# Tracing mutations in a minibinder against a DUF4262 protein

The target is a DUF4262 domain-containing protein from Arthrobacter.

Target sequence: MCDICNGMSVRQLKEKIRMNIARHGWHATLVENGPDTPAFGYTIGLTEQRQAEILVTGRSAGEMYRMLAELAHMILAHGDRLLATVSVKVGGRRVYLAPVEEPHDVLLYAAKLYGHRLRAVQAVWADDSGHLPWQQEIPDVLTQPLYGTPPGLTPLQE

Starting minibinder: MSRLILILFPISPRRYEIAVITKDGVKELEVSDEDFRKVMSLFSLVSNPETSNDPEARERLIELLQELLRENQ

Predicted starting complex, target first:
Amino acid sequence: MCDICNGMSVRQLKEKIRMNIARHGWHATLVENGPDTPAFGYTIGLTEQRQAEILVTGRSAGEMYRMLAELAHMILAHGDRLLATVSVKVGGRRVYLAPVEEPHDVLLYAAKLYGHRLRAVQAVWADDSGHLPWQQEIPDVLTQPLYGTPPGLTPLQE
Amino acid sequence: MSRLILILFPISPRRYEIAVITKDGVKELEVSDEDFRKVMSLFSLVSNPETSNDPEARERLIELLQELLRENQ
Repeated sequence: MCDICNGMSVRQLKEKIRMNIARHGWHATLVENGPDTPAFGYTIGLTEQRQAEILVTGRSAGEMYRMLAELAHMILAHGDRLLATVSVKVGGRRVYLAPVEEPHDVLLYAAKLYGHRLRAVQAVWADDSGHLPWQQEIPDVLTQPLYGTPPGLTPLQE
Repeated sequence: MSRLILILFPISPRRYEIAVITKDGVKELEVSDEDFRKVMSLFSLVSNPETSNDPEARERLIELLQELLRENQ
């Protein structure tokens, strides 16, 4: 029996998350690759600003963390609005904000905190040519599954 | 099969706290910048489509986290 293990209850974790959100406005959760989905990351806390949480996949853990941090900073420090179906620039790269259709099935720790208030967008990054995954003729080795319905047939830029 | 979930709490530019979520509860680590980079590097291998099917990458990540948990006790 491990009565002295260094751990915390789910209640303690939720309280720590709330305190961190109060101090910094947000934080990140990273989820390991699973049988049906690649690894992904998402924010918790942006709901407090009446903003959808942000989910990202298809990049390294460090890149995903940086992308979430930059997007959260745009909202929290600059007052930007990151709306579904809008594109923004993150580090010189186009990022399209796709709606997440079933956020409660994906952003589990955000769902535990926000319940019915939870909304989410996926930050879908474009390749070096500016093409989103559904605009590529053949998907390359970095694959971003969508957590919602892809937009209609949009011509390639240029 | 439970997916490993990491919740990241920056403390300062050089120190991080990681909450590791398991079936038995949540375990907390405080890590240096160097160990944070190791965790992120290994997690990146499981995130990369070219390496995510490599069971050795997942095992290395789990072993590092277990080693860090022992050091935090």

All structures and binding effects described here are computed predictions and should not be taken as experimental findings.

## 1. Glutamine in place of Leu6

After this mutation, the binder was predicted to bind more loosely. Leu6, in its first strand, had made backbone hydrogen bonds with target Leu30. Glutamine has the same backbone, yet the mutant could not be placed reliably, hinting that the side chain supported the pairing indirectly. The starting design remained the parent.

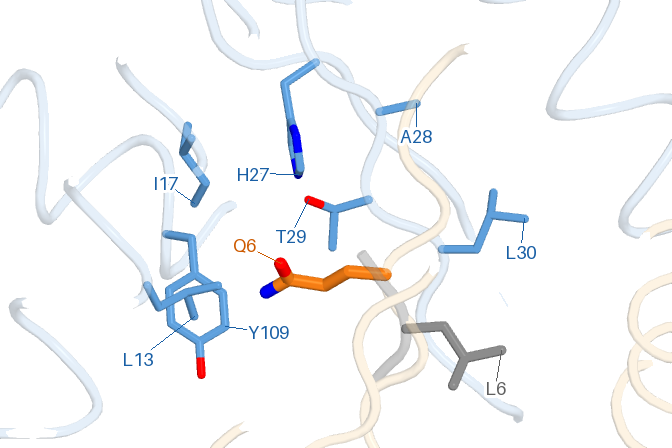
Glutamine (new side chain, orange) in place of Leu6 (old, gray), with target residues including Ala28, Thr29 and Leu30 in blue. The close-ups each come from a single predicted structure, whose polar contacts are dashed; a bond that most other predictions lack is treated as absent in the text.

## 2. Glutamate in place of Ser52

With glutamate in this binder loop, the complex was predicted to be about as stable as before. Ser52 had only grazed target Asn33, and glutamate found no lasting partner. Binder Arg3 gained a hydrogen bond to the backbone of target Thr37, without evident benefit. The parent was retained.

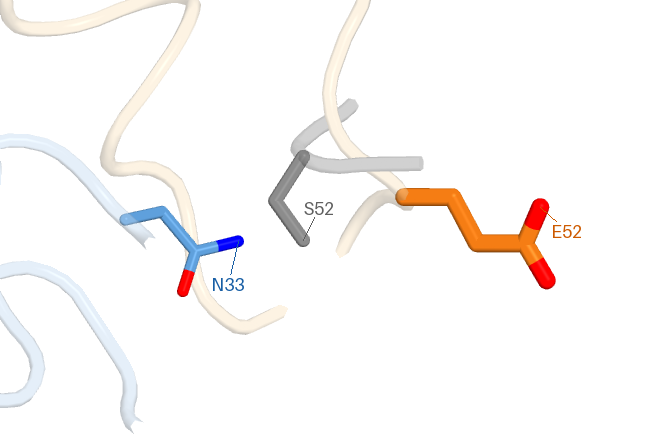
Glutamate in place of Ser52, with target Asn33.

## 3. Isoleucine in place of Leu6

With isoleucine here, the modelled binder held the target about as firmly. Backbone pairing with target Leu30 survived, and a side chain of the same size and hydrophobicity apparently served equally well. Leucine stayed.

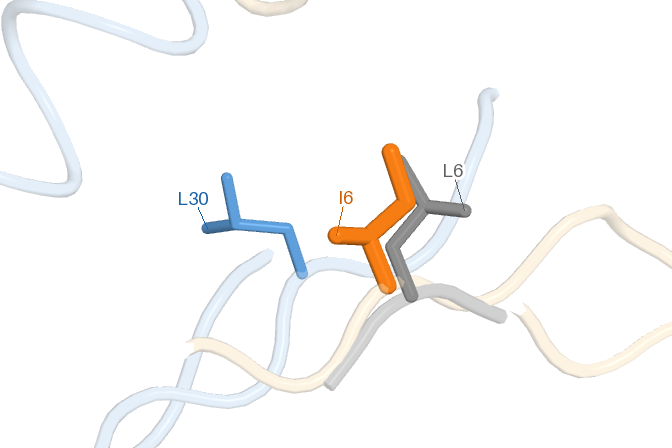
Isoleucine in place of Leu6, with target Leu30.

## 4. Arginine in place of Leu8

Predicted binding dropped with arginine at this first-strand position. Leu8 had paired its backbone with target Ala28 and rested its side chain against target Leu30 and Tyr65. The mutant's placement was uncertain, plausibly because a charge is costly in that hydrophobic patch. It was discarded.

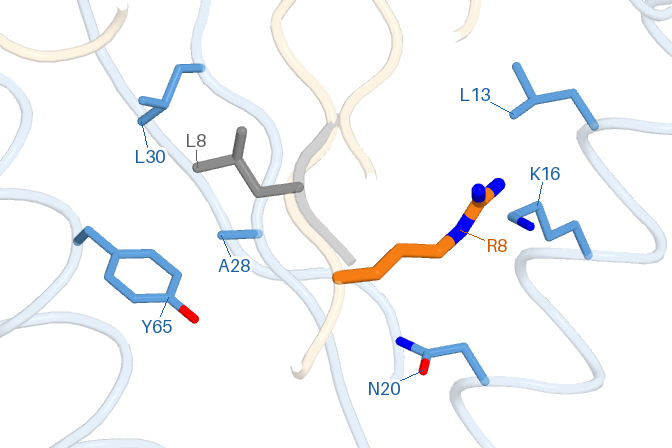
Arginine in place of Leu8, laid onto the parent's pose, with target Ala28, Leu30 and Tyr65 among the residues drawn.

## 5. Isoleucine in place of Phe43

This mutant's predicted grip on the target loosened. From the binder's first helix, Phe43 had covered target Leu30, Val31, Glu32 and Ala61. No dependable complex emerged with isoleucine, which probably could not match the ring's reach and flat shape. Phenylalanine stayed.

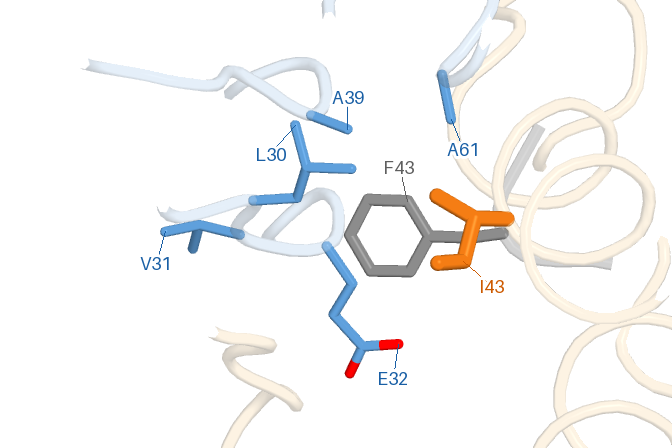
Isoleucine in place of Phe43, with target Leu30, Val31, Glu32, Ala39 and Ala61.

## 6. Glutamate in place of Leu6

After the change to glutamate, the binder was expected to bind more loosely, and the mutant was dropped. With its docking uncertain, the parent's backbone pairing to target Leu30 could not be confirmed. Glutamine had fared similarly, suggesting that lost hydrophobicity mattered more than added charge.

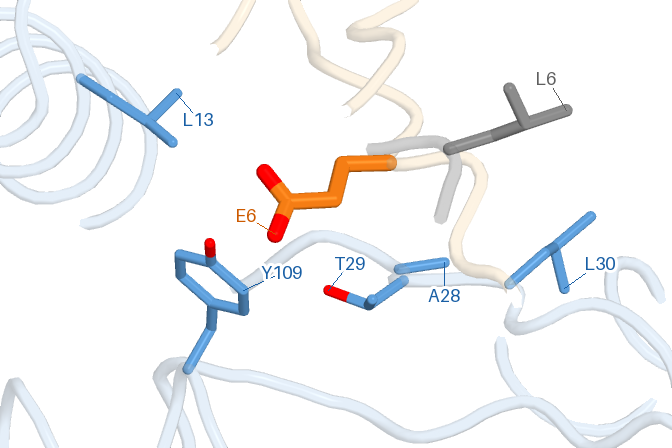
Glutamate in place of Leu6, laid onto the parent's pose, with target residues including Ala28, Thr29 and Leu30.

## 7. Tyrosine in place of Leu69

Once the binder acquired this tyrosine, the computed complex was more stable. Leu69, in the second helix, had made no persistent target contact. Tyrosine leaned against target Asn6 and hydrogen-bonded to its backbone, so a longer, polar-tipped side chain seemed to extend the interface to that loop. This mutant became the parent.

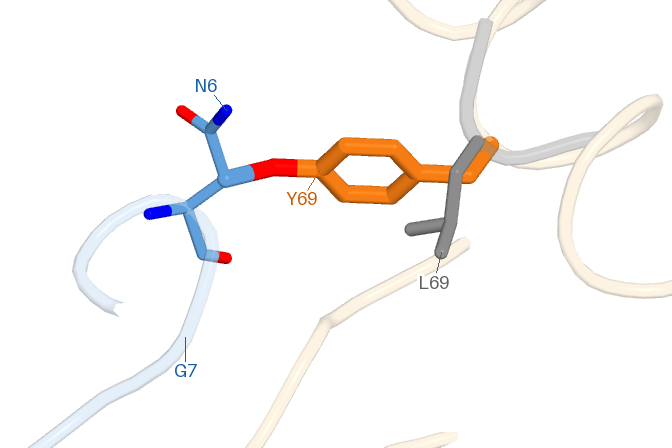
Tyrosine in place of Leu69, with the old binder laid onto the new pose, beside target Asn6 and Gly7.

## 8. Arginine in place of Ile21

With arginine in the second strand, the binder was predicted to hold the target less firmly. Ile21 had sat against target Leu13 and Tyr109, surfaces that suit a compact hydrophobe. The long, charged replacement probably fitted poorly, though no trustworthy arrangement emerged to show how. The parent stood.

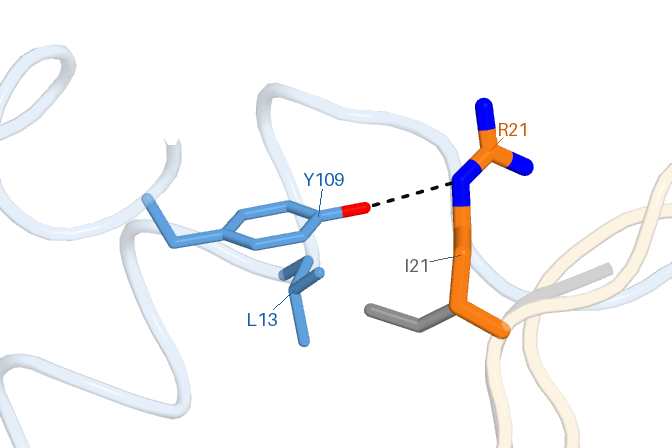
Arginine in place of Ile21, with target Leu13 and Tyr109.

## 9. Tyrosine in place of Ile21

Given tyrosine at this position, predicted binding dropped. The ring still touched target Leu13 and Tyr109, but binder Ile7 lost target Leu13, binder Phe9 lost target Ile17, and binder Val26 lost its backbone pairing with target Met8. Like arginine, tyrosine may have been too large, here pushing its neighbours out of contact. Isoleucine stayed.

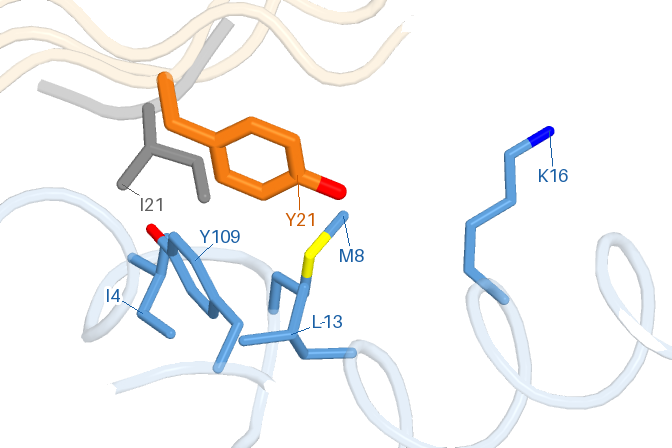
Tyrosine in place of Ile21, with target residues including Met8, Leu13 and Tyr109.

## 10. Histidine in place of Leu4

The histidine mutant's predicted grip loosened sharply, and it was rejected. Leu4, in the loop before the first strand, had lain against target Glu32 and hydrogen-bonded to it through the backbone. The mutant had no well-defined binding mode; perhaps the polar ring unsettled this end of the strand pairing.

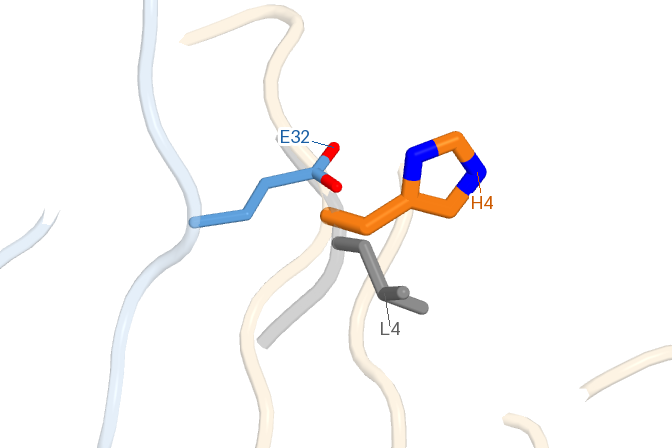
Histidine in place of Leu4, with target Glu32.

## 11. Methionine in place of Phe36

After this first-helix mutation, the binder was predicted to bind more loosely. Phe36 had met the ring of target Tyr65, whereas flexible methionine kept no stable target contact. A new hydrogen bond from the backbone of binder Leu8 to target His27 apparently did not compensate. Phenylalanine was kept.

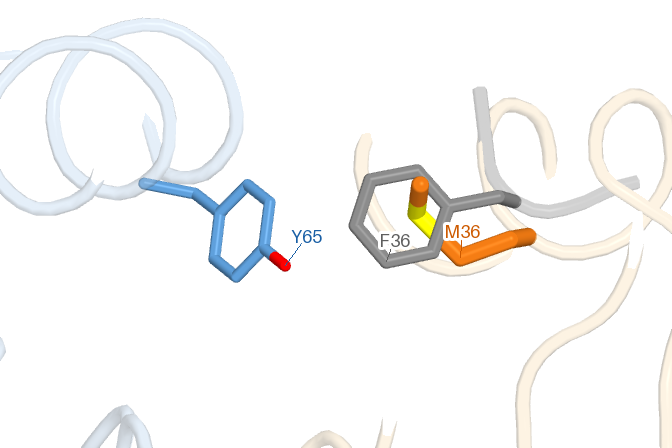
Methionine in place of Phe36, with target Tyr65.

## 12. Tyrosine in place of Arg58

With tyrosine at this second-helix position, the complex was expected to be about as stable as before. Arginine's salt bridge to target Glu32 gave way to ring packing on the same residue, while binder Val46 lost touch with it. The salt bridge thus looked replaceable, but the parent was unchanged.

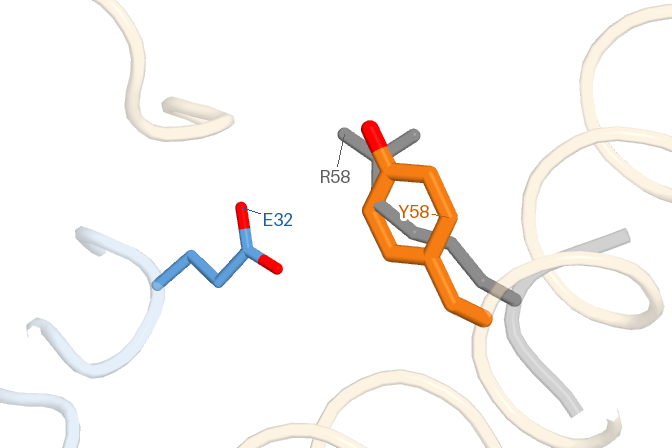
Tyrosine in place of Arg58, with target Glu32.

## 13. Valine in place of Leu6

With valine, the modelled binder held the target far less firmly and was discarded. The pairing with target Leu30 could no longer be located with confidence. Since isoleucine was tolerated, branching near the backbone was an unlikely culprit. The position seemed to need both hydrophobicity and leucine's bulk, perhaps to brace the binder's own fold.

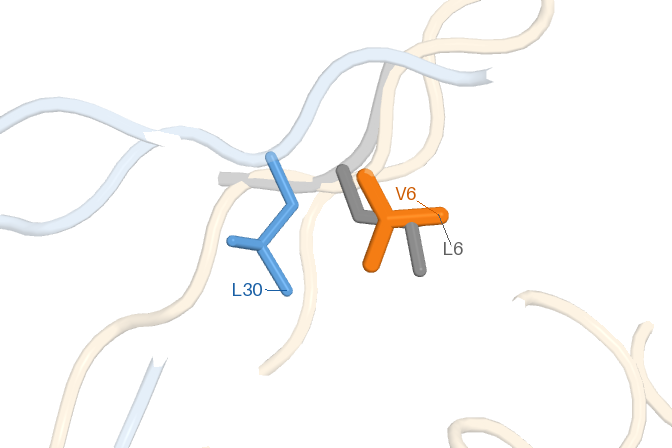
Valine in place of Leu6, with target Leu30.

## 14. Tryptophan in place of Phe43

Predicted binding fell steeply with tryptophan, and the parent was kept. Where phenylalanine had fitted against target Leu30, Val31, Glu32 and Ala61, the larger ring yielded no convincing complex. Taken with the isoleucine mutant, this suggested a site selective for size and shape.

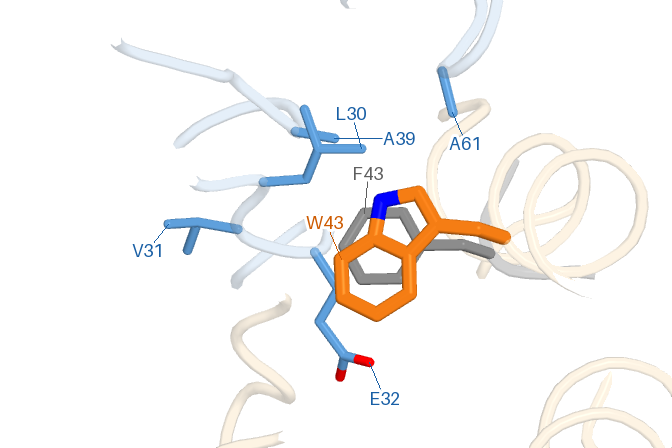
Tryptophan in place of Phe43, with target Leu30, Val31, Glu32, Ala39 and Ala61.

## 15. Phenylalanine in place of Ile7

This mutant's predicted grip tightened greatly, and it became the parent. Ile7, in the first strand, had touched target Leu13, His27, Thr29 and Tyr109. Phenylalanine kept these and also reached target Ile17, plausibly filling more of the space between the target's helix and strand in this design.

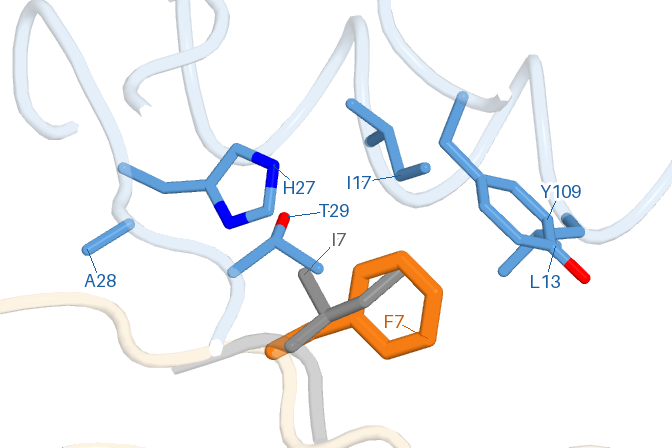
Phenylalanine in place of Ile7, with target residues including Leu13, Ile17, His27, Thr29 and Tyr109.

## 16. Isoleucine in place of Ala19, aspartate in place of Glu28 and leucine in place of Met40

After these mutations together, the binder was expected to bind more tightly, and all were carried forward. In the second strand, Ile19 reached target Leu13 and Lys16, where alanine had no regular partner. In the third, the shorter Asp28 kept the salt bridge to target Lys16 but gave up glutamate's packing against it. In the first helix, Leu40 retained target Ala61 but lost Leu30.

Meanwhile, binder Ile5 gained contact with target Tyr109, and binder Val26 lost target Leu13. The added hydrophobic cover may have helped, but no single mutation could be credited.

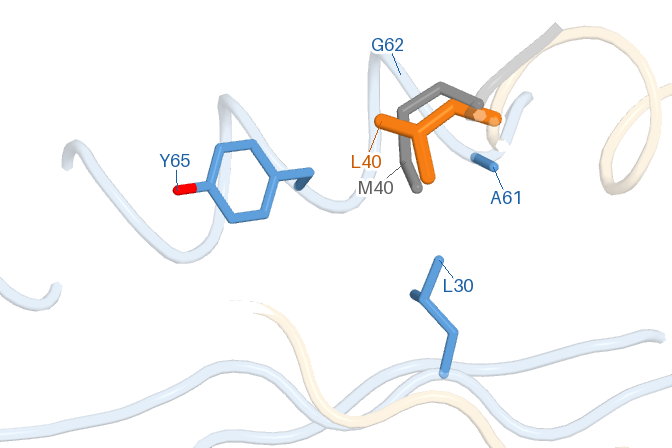
Leucine in place of Met40, with target Leu30, Ala61, Gly62 and Tyr65.

## 17. Threonine in place of Phe9

Once the first strand acquired this threonine, the predicted complex was more stable. Phe9 had rested against target Asn20 and His27. Threonine kept both, added target His24 and hydrogen-bonded to Asn20, so a small hydroxyl-bearing residue seemed better matched to this polar patch.

Binder Glu17 also gained a hydrogen bond to target Asn20, while binder Ile11 and Leu40 picked up target His24 and Tyr65, respectively. Binder Pro10 lost its backbone hydrogen bond to that histidine. The mutant became the parent.

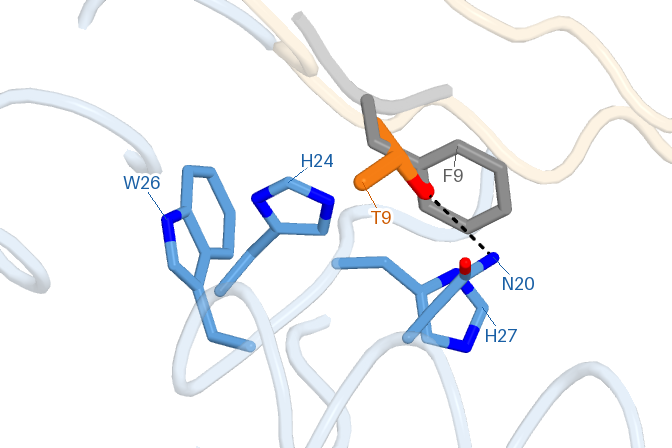
Threonine in place of Phe9, with target Asn20, His24, Trp26 and His27.

## 18. Alanine in place of Phe7

With alanine here, the binder was predicted to hold the target about as firmly. It kept only target His27, surrendering Leu13, Ile17, Thr29 and Tyr109. Hydrogen bonds reappeared from the backbone of binder Pro10 to target His24, and from binder Tyr69 to the backbone of target Asn6.

The contacts did not readily explain this tolerance, given phenylalanine's earlier benefit. The intervening mutations may have made the ring less necessary. Phe7 stayed.

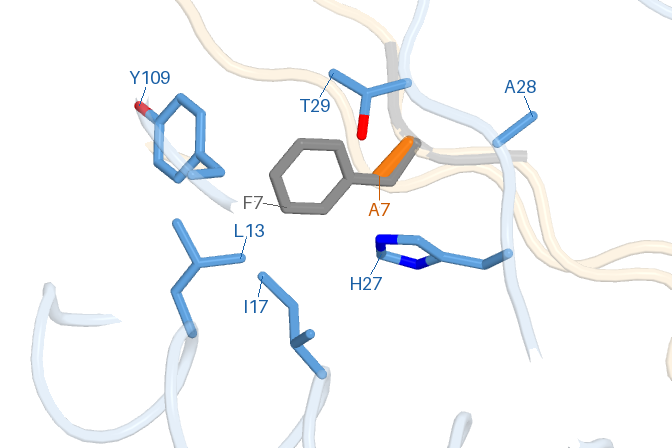
Alanine in place of Phe7, with target residues including Leu13, Ile17, His27, Thr29 and Tyr109.

## 19. Methionine in place of Ile19, histidine in place of Phe36 and asparagine in place of Ser44

Given these mutations together, predicted binding dropped sharply. Locally, little changed. Met19 kept target Lys16 and added Ile17, and His36 still met target Tyr65. Asn44, in the first helix, preserved serine's contact with target Ser60 and its hydrogen bond to the backbone of target Ala61.

The losses lay elsewhere: binder Thr9 let go of target Asn20, hydrogen bond included, and binder Glu17 lost its salt bridge to target Lys16. Disturbing that polar network may have caused the drop, but the responsible mutation could not be singled out. None was kept.

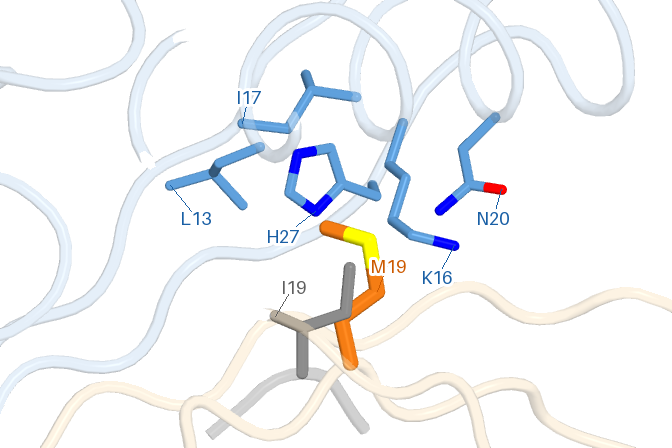
Methionine in place of Ile19, with target Leu13, Lys16, Ile17, Asn20 and His27.

## The resulting design

The best design was mutant 17, predicted to bind far better than the start, with a confidently modelled interface. It carried Phe7, Thr9, Ile19, Asp28, Leu40 and Tyr69, although Tyr69's contact with target Asn6 did not persist in this complex.

Final sequence: MSRLILFLTPISPRRYEIIVITKDGVKDLEVSDEDFRKVLSLFSLVSNPETSNDPEARERLIELLQELYRENQ

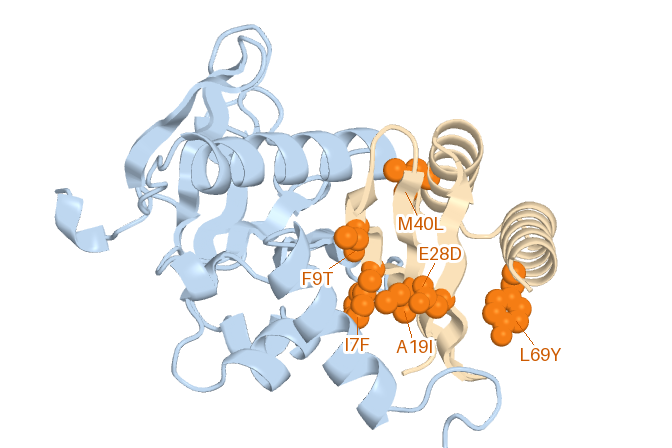
The whole final complex, with the target pale blue, the binder pale orange and side chains that differ from the start as orange spheres.

## What this target wants from a binder

The predictions favored a strand-pairing core, with the backbones of binder residues 4, 6 and 8 bonded to target Glu32, Leu30 and Ala28. Leucine suited all these positions, and isoleucine also served at 6.

Around that core, they favored closely fitted hydrophobes: binder Phe43 over target Leu30, Val31 and Ala61, Phe36 against target Tyr65, and Ile21 against target Tyr109. Phenylalanine at binder position 7 helped greatly when introduced, though it later appeared dispensable.

The target's polar patch of Asn20, His24 and His27 preferred threonine to phenylalanine at binder position 9. Acidic binder residues at 17 and 28 paired with target Lys16, although their individual worth was untested. Binder positions 52 and 58 tolerated the changes tried.

The predictions argued against polar or undersized residues at binder position 6, histidine at 4, arginine at 8, long or bulky residues at 21, methionine at 36, and either smaller or larger replacements for Phe43.